Shaping a minibinder against an IS200/IS605 transposase

The target is an IS200/IS605 family transposase from Prevotellaceae, or possibly one domain of it. The site is one face of a helix and the strand beside it.

Target sequence: MSYTQLMYHIVIGTRSHRPVIDQNYERELYSYILSFTKNKNGHLYRVGGMPNHVHLLVGLPSTLTVADFVRMLKISTNNFMKEHQPEFPMFEGWRSEYFAATCSLREKDKIIEYIKNQKTHHAKVCFKDELKQLLEEYGISYNEDYL

The starting minibinder, 79 residues long: SEEVEAKVKRMRRLIRSYAKANGFSEEERKNIEQAFDAMAAAFVSGDPSGRDSLLQFGSKLDDGMKMLIEFFLEEVEAD

Predicted starting complex, target first:
């Protein structure tokens, strides 16, 4: 018997950072992600974002890698948005790259608040700059030209 | 207002969809929708306990329902 708490802050972006997730319909996408996560035996603590990217704070079982979860999430949400073409007419897929970082229980509430406040945050900060800040905060090497 | 009524209607549809996808029975889904409608009407009309009633309602069902209700509150309160 194993006792695990594996919590991740995950960020995925739309292809070319195009702002194609209509804010009038984003909650339909978020509700779908919630159900998807439960189906994978994960626990979604919060989802939110902007028209060009989505943040998740999610707990995953030890039997499911972050890479597999993100891959399946992208496939499933891509199909969902294509089936809902009238609501998401310009969606052309997700970027292949994603951000993921482990989080402690002490960080949980702070990250939930950060995700809740995405609209306010991006009044001043574009997604590329947010991504740079996250990568630097977590000590992840990156090539700025590929952000 | 018409804009707030549209938000209530949209959230009712999301709650119904979520409940169906997550194993709530037809009777449970009916009760959930009726309860949401009553509490949302109270909240929209300015009942001072409306916000907390909605959050408690969501929390008693499951964490996902609580999150959908938080989305609703945030959307209505943003105006």
């Amino acid at each position: 018997m194993s006792y695990t708490q594996l919590m991740y802050h995950i960020v995925i972006g739309t292809r070319s950072h195009r702002p194609v997730i209509d804010q009038n319909y984003e909650r339909e996408l978020y509700s779908y992600i919630l159900s998807f996560t439960k189906n994978k035996n994960g626990h979604l603590y919060r989802v939110g974002g902007m028209p060009n990217h989505v943040h998740l704070l999610v707990g995953l079982p030890s039997t499911l890698t972050v890479a597999d979860f993100v891959r399946m999430l992208k496939i499933s949400t891509n199909n969902f948005m294509k089936e809902h073409q009238p609501e998401f007419p310009m969606f052309e897929g997700w970027r292949s790259e994603y951000f993921a970082a482990t989080c402690s229980l002490r960080e949980k509430d702070k990250i939930i608040e950060y995700i809740k406040n995405q609209k306010t945050h991006h009044a001043k900060v574009c997604f590329k700059d947010e991504l740079k800040q996250l990568l630097e905060e977590y000590g992840i090497s990156y090539n700025e030209d590929y952000l | 207002s018409e804009e707030v009524e549209a938000k209530v209607k949209r959230m009712r549809r999301l709650i119904r969809s979520y409940a169906k996808a997550n194993g709530f029975s037809e009777e449970e889904r009916k009760n959930i929708e009726q309860a949401f409608d009553a509490m949302a009407a109270a909240f929209v009309s300015g009942d001072p306990s409306g916000r907390d009633s909605l959050l408690q309602f969501g929390s008693k069902l499951d964490d996902g329902m609580k999150m959908l209700i938080e989305f609703f509150l945030e959307e209505v309160e943003a105006d």

The structures below, and the effect of each sequence change, come from computation rather than measurement.

The target's helix presents the charged R27, E28 and K38, the polar S31 and S35, and the largely nonpolar Y30 and L34. Its strand runs from H43 to V47 and includes another positive residue, R46. The binder meets this surface mainly with its first and fourth helices. Each design mutates the best binder so far, called the parent, and is compared with it.

Should we worry about what M67Q does to binding? No, it is predicted to enhance it. In the binder's fourth helix, methionine lies against target L34, L44, Y45 and R46. Glutamine still rests on L34 and R46 but adds hydrogen bonds to the backbone of target L44, Y45 and V47. An amide can both donate and accept hydrogen bonds, which probably suits the strand's available backbone groups. Although binder Y18 loses its hydrogen bond to target K38, this design becomes the parent.

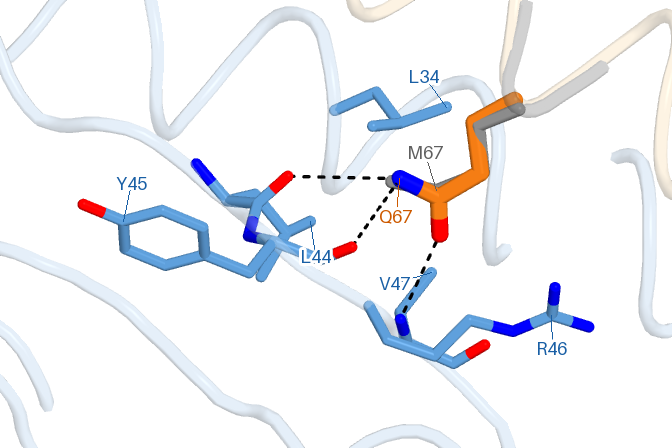
M67Q beside target L34, L44, Y45, R46 and V47, with the old side chain gray, the new one orange and target residues blue. Each close-up shows one of several predicted models, with close polar atoms joined by dashes; a bond that most other predictions lack is treated as absent in the text.

Do A21E, G64S and E74F together improve or worsen binding? They worsen it greatly in the prediction, and the binder sits differently. Positions 21 and 64 lose their faint contacts with target S35 and L34. Position 74 gives up salt bridges to target R46 and K116, and its new ring lands on target L34, L44, Y45 and R46, where binder Q67 sits in the parent. This design cannot separate the three effects, and none of the mutations is kept.

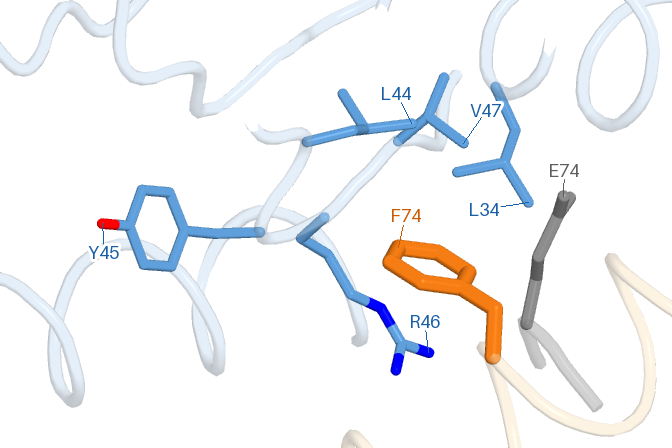
E74F near target L34, L44, Y45, R46 and V47, with the two binders superimposed.

Relative to the parent, would Y18R be expected to raise or lower binding? Lower it, most likely. The first-helix tyrosine covers target L34, whereas arginine hydrogen-bonds to target S31 and S35. Binder R10 and R13 gain bonds to target N24, but binder N22, D62 and D63 let go of target S35, K38 and H43. The new polar contacts apparently do not make up for those losses and for taking a ring off the leucine. Y18 stays.

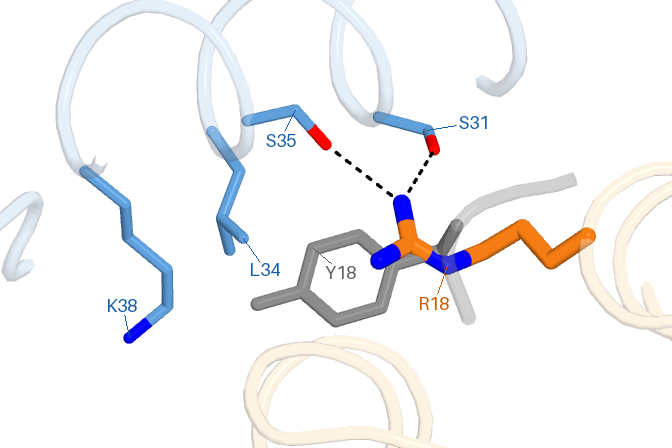
Y18R with target S31, L34, S35 and K38.

What is the binding outcome of M11W? A large predicted reduction. Methionine, in the first helix, has no consistent contact with the target, and tryptophan reaches target R27. Meanwhile binder Q67 loses its backbone hydrogen bonds to target Y45 and V47 and its contact with R46. In this parent, fitting the large ring may pull the binder away from the strand, so the mutation is set aside.

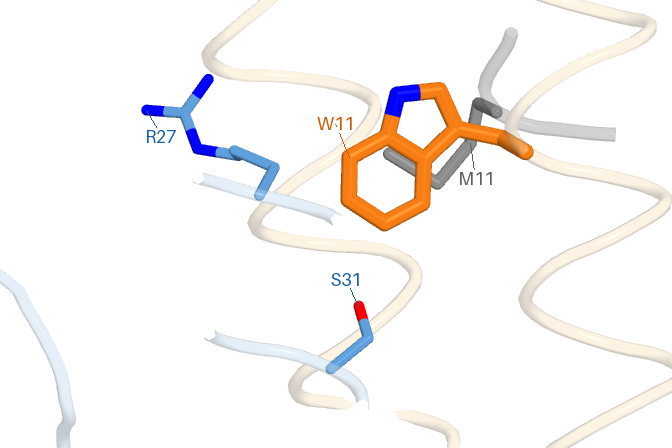
M11W with target R27 and S31.

Which direction does binding move with G64S alone? Sharply downward in the prediction, with no reliable placement of the binder. The fourth-helix glycine only grazes target L34, but a spot this close may have no room for even a small side chain. Serine could also have accounted for the earlier triple mutant's decline. Glycine is retained.

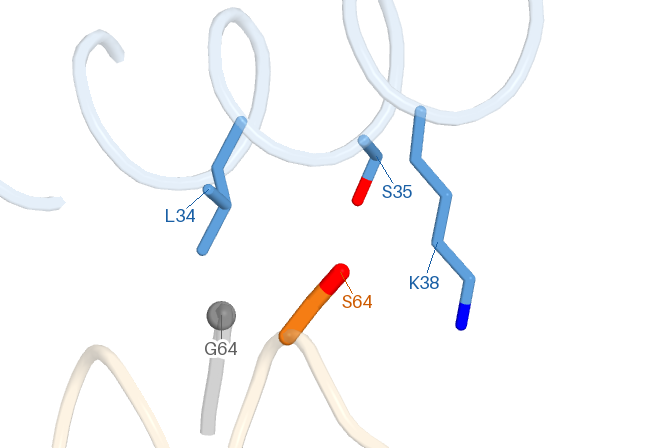
G64S with target L34, S35 and K38.

What does L14D do to the interaction? It is predicted to loosen it severely, leaving the binder's position uncertain. The first-helix leucine rests against target R27 and E28. Aspartate would put a negative charge beside E28, and repulsion there is a plausible cause. The parent stands.

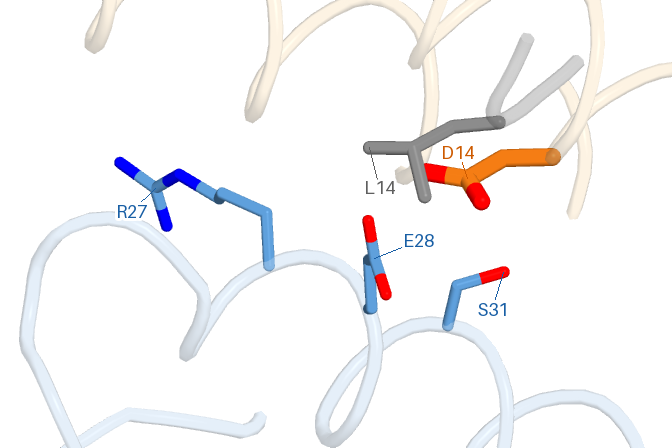
L14D with target R27, E28 and S31.

Is F71A a cause for concern? Yes, binding is predicted to be far worse, and no dependable arrangement emerges. From the fourth helix, phenylalanine spans target R27, Y30 and R46, linking the target's helix and strand. Alanine's methyl group presumably leaves that space unfilled, so F71 remains.

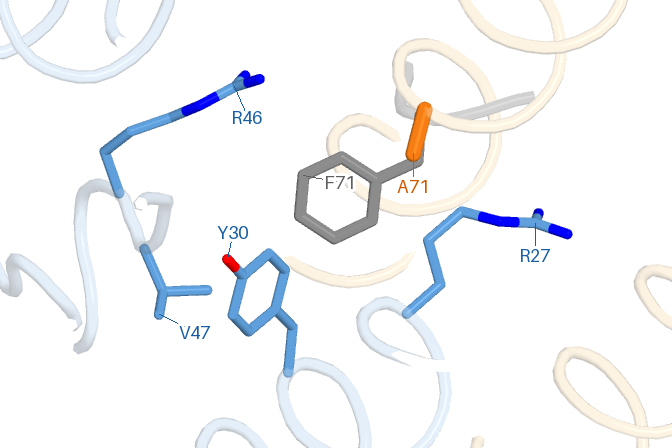
F71A with target R27, Y30, R46 and V47.

Can you tell whether N22S helps or hurts? It helps, according to the prediction. Asparagine in the first helix hydrogen-bonds to target S35, while serine drops that bond and settles against target K38. The backbone of binder A21 now bonds to target N39, and binder R10 meets target R27. The benefit may come from this reseating of the helix more than from serine's own contact. This design is the new parent.

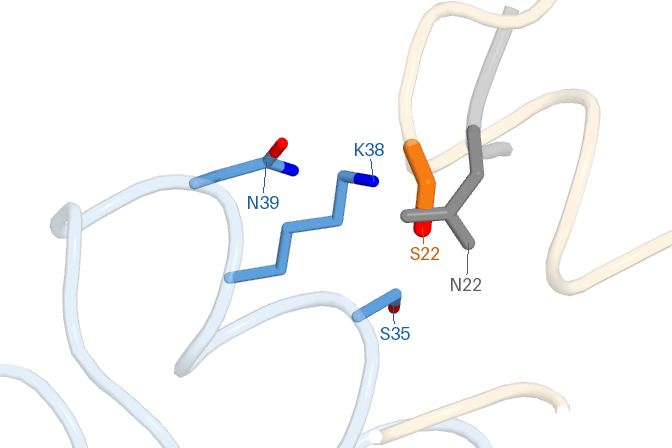
N22S with target S35, K38 and N39.

Would F24Q be expected to raise or lower binding? Lower it, most likely by a lot. This loop phenylalanine only brushes target K38, and glutamine makes no lasting contact. Yet the first helix shifts: binder R10 leaves target N24 and R27, binder A21 replaces Y18 against target S35, and binder L14 meets target S31. The ring may support the binder's own fold, since its direct contact explains little. F24 is kept.

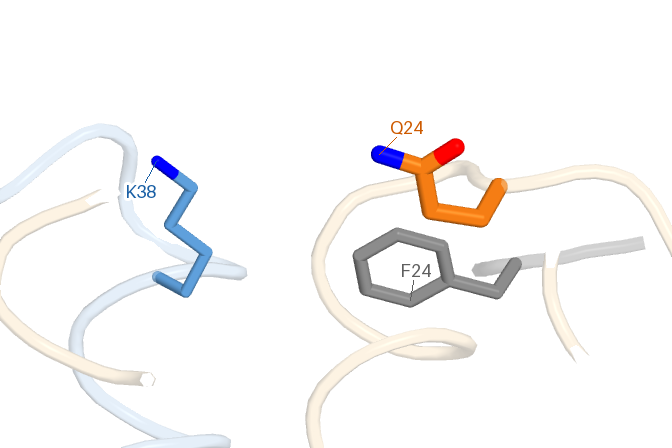
F24Q with target K38.

What outcome follows from E70P? A steep drop in predicted binding, with no convincing docked position. The glutamate forms a salt bridge with target R46. Proline removes that charge and, lacking a backbone amide hydrogen, tends to disrupt helices, here the one carrying binder Q67 and F71. Either effect could be responsible, and the mutation is dropped.

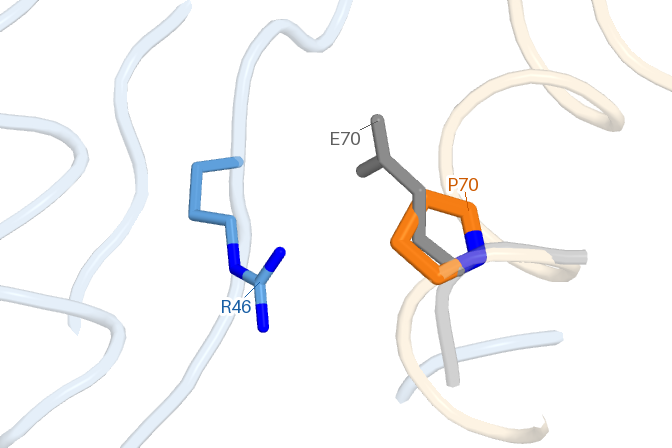
E70P with target R46.

Which way does binding move with K30E? Nowhere; the prediction stays about flat. Neither lysine nor glutamate at this second-helix position has a regular target contact, which probably explains why reversing the charge matters so little. The parent keeps its lysine.

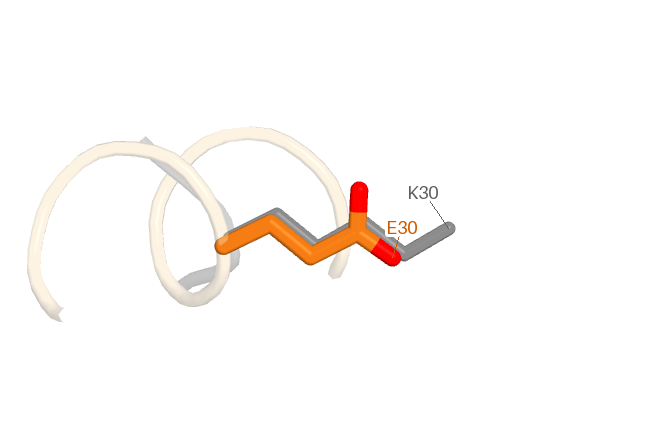
K30E, with no target residue near enough to be drawn.

How does F71D affect the interaction? It loosens it greatly in the prediction, and the binder finds no clear seat. In this parent the ring lies on target Y30 and R46. Aspartate might seem a partner for the arginine, but it is short and costly to bury. Together with the alanine result, this suggests that the position needs nonpolar bulk, and F71 stays.

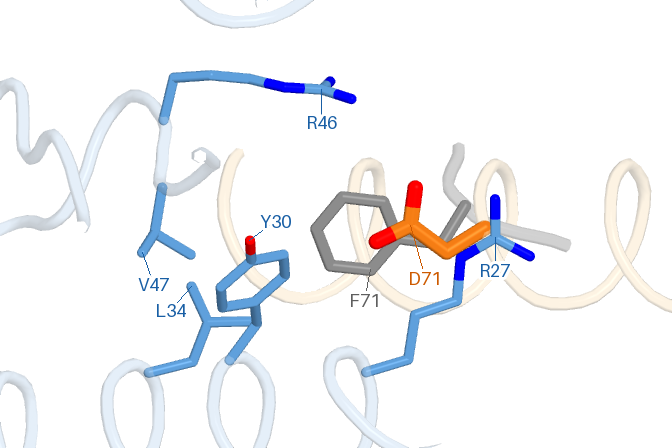
F71D with target R27, Y30, L34, R46 and V47.

Should we worry about Q67M, a return to the starting residue? Yes, binding is predicted to worsen greatly. Glutamine's hydrogen bonds to the backbone of target L44, Y45 and V47 vanish, and methionine only skims the strand. The first helix also rearranges its contacts, and a new salt bridge from binder E74 to target R27 does not compensate. This supports the idea that the amide anchors the binder, and Q67 is retained.

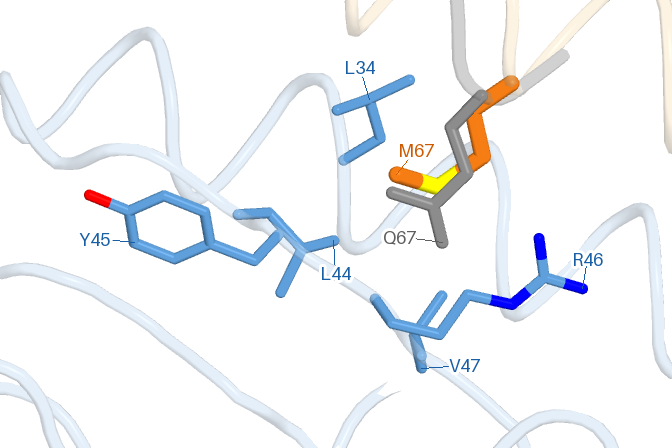
Q67M with target L34, L44, Y45, R46 and V47.

Does L14N improve or worsen binding? The prediction says it improves it. Leucine simply leans on target E28, whereas asparagine hydrogen-bonds to it and also touches target S31. Binder R10 moves from target N24 and R27 to E28, and binder Y18 gains a backbone bond to target S35 and contact with K38. Asparagine is about the size of aspartate, but it is neutral and can donate a hydrogen bond, which likely explains their opposite results. N14 is carried forward.

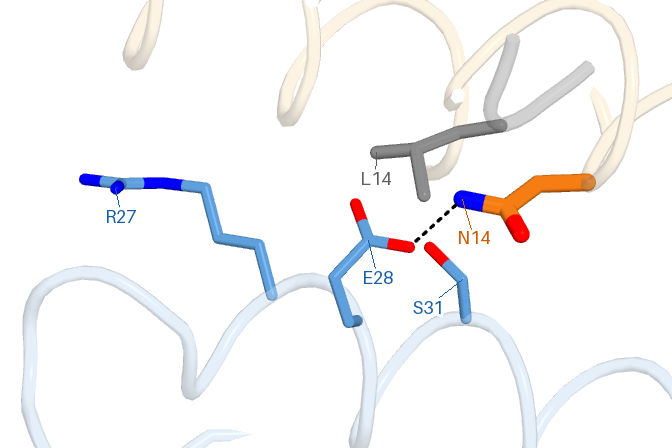
L14N with target R27, E28 and S31.

Would Q67A, L68I and F71A together be expected to raise or lower binding? Lower it drastically, most likely, as the binder has no trustworthy placement. The alanines remove the amide that bonds to the strand and the ring that covers target R27, Y30 and V47. Isoleucine reshapes a side chain that rests on target S31 and L34. F71A was already very damaging alone, so little can be concluded about the other two. All are discarded.

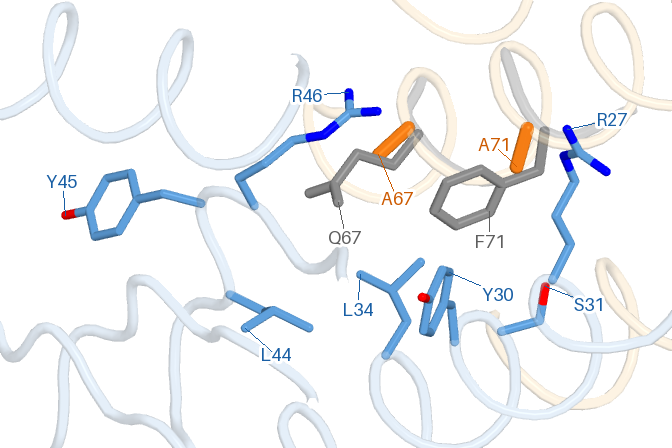
Q67A and F71A, overlaid on the parent's pose, with target R27, Y30, S31, L34, L44, Y45 and R46.

What comes of combining M11W, S17N and A78R? A predicted improvement. Methionine 11 only grazes target S31, while tryptophan lies against both R27 and S31. Position 17 skims target S35 before and after. At the end of the fourth helix, alanine has no steady contact, but arginine reaches and hydrogen-bonds to target N24, despite the like charge of R27 nearby. Binder E75 also gains a salt bridge to target R27.

No single mutation can take the credit. M11W fared very badly on its own in an earlier parent, so its effect may depend on its companions or on the intervening changes at positions 14 and 22. All three enter the new parent.

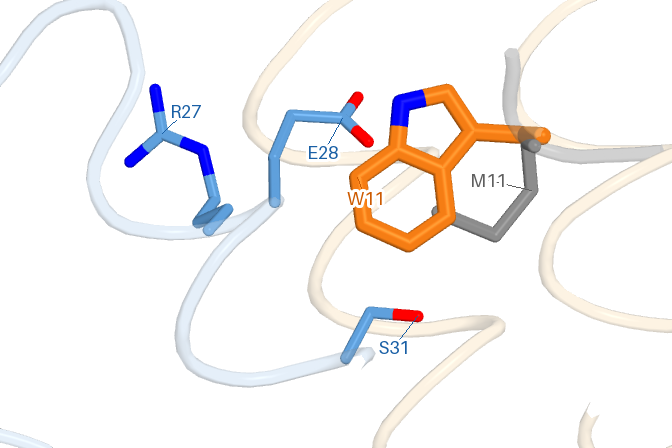
M11W with target R27, E28 and S31.

In which direction does S22E move binding? Downward, by prediction. Glutamate keeps serine's contact with target K38 and adds a salt bridge to it. However, binder D62 loses its own bridge to that lysine, and binder F71 leaves target L34, although binder D63 now touches target H43. The two acids may be competing for one positive charge. S22 stays.

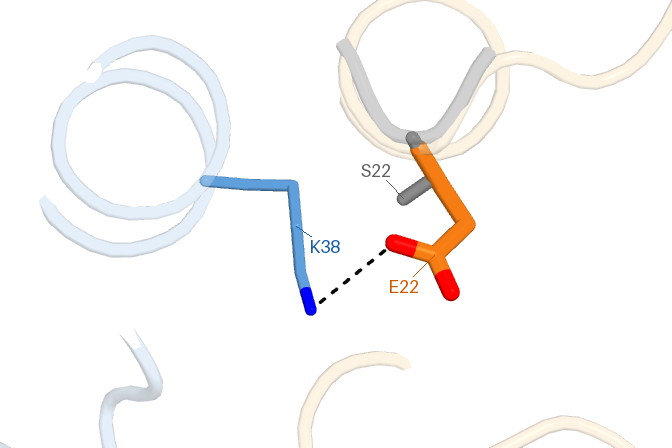
S22E with target K38.

What does E75T do to the interaction? Nothing notable; it is predicted to hold. The fourth-helix glutamate lies against target R27 and forms a salt bridge with it, while threonine offers a hydrogen bond instead. Binder W11 gains a bond to target E28, and binder D63 touches target H43. These exchanges seem to balance, and the parent is unchanged.

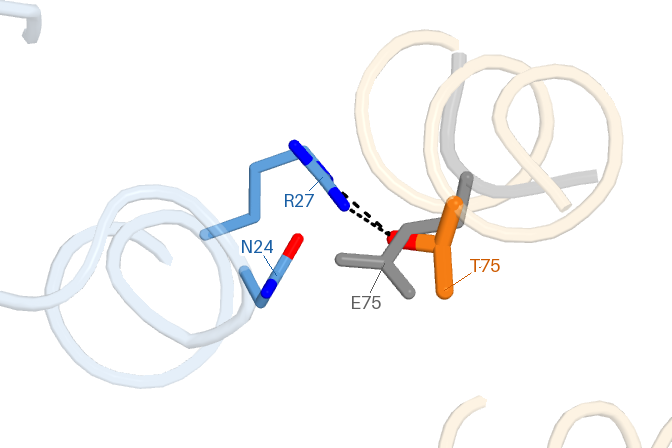
E75T with target N24 and R27.

Is there reason to worry about S22Y? No, it seems to leave predicted binding alone. Tyrosine rests on target K38 just as serine does, so the position apparently has room for a large neutral side chain but gains nothing from it. Serine is kept.

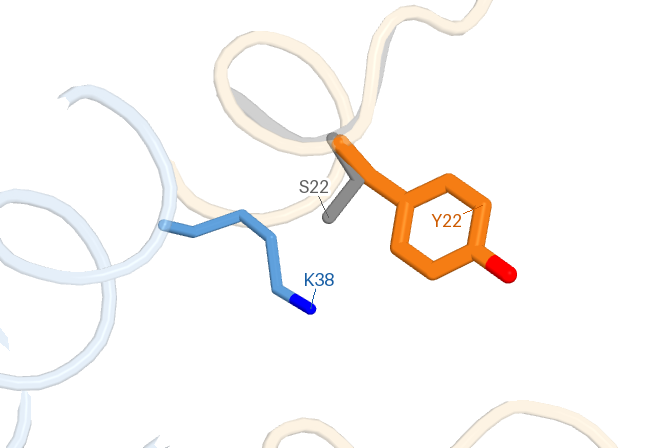
S22Y with target K38.

The best design overall carries M11W, L14N, S17N, N22S, M67Q and A78R. It is predicted to bind far better than the starting design, and its interface is modelled with confidence.

Its sequence: SEEVEAKVKRWRRNIRNYAKASGFSEEERKNIEQAFDAMAAAFVSGDPSGRDSLLQFGSKLDDGMKQLIEFFLEEVERD

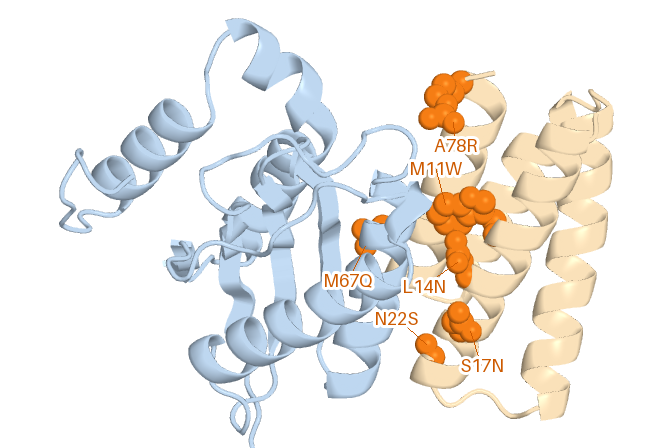
The final complex, with the target pale blue, the binder pale orange and the side chains that differ from the start shown as orange spheres.

For this target, the predictions favor a fourth helix with glutamine at 67 to bond to the backbone of the target's strand, and a large nonpolar ring at 71 to cover target R27, Y30, L34 and V47. They favor keeping glycine at 64 and an intact helix at 70, where glutamate pairs with target R46. Position 75 can meet target R27 with either glutamate or threonine.

On the first helix, they favor a neutral hydrogen-bond donor at 14 facing target E28, tyrosine at 18 over target L34, and serine or tyrosine at 22 beside target K38, which binder D62 already pairs with. Phenylalanine at 24 is worth keeping despite its slight contact, while W11, N17 and R78 are supported only as a group. They disfavor acids at 14, 22 and 71, arginine at 18, proline at 70, and any new contact that comes at the cost of Q67's hold on the strand.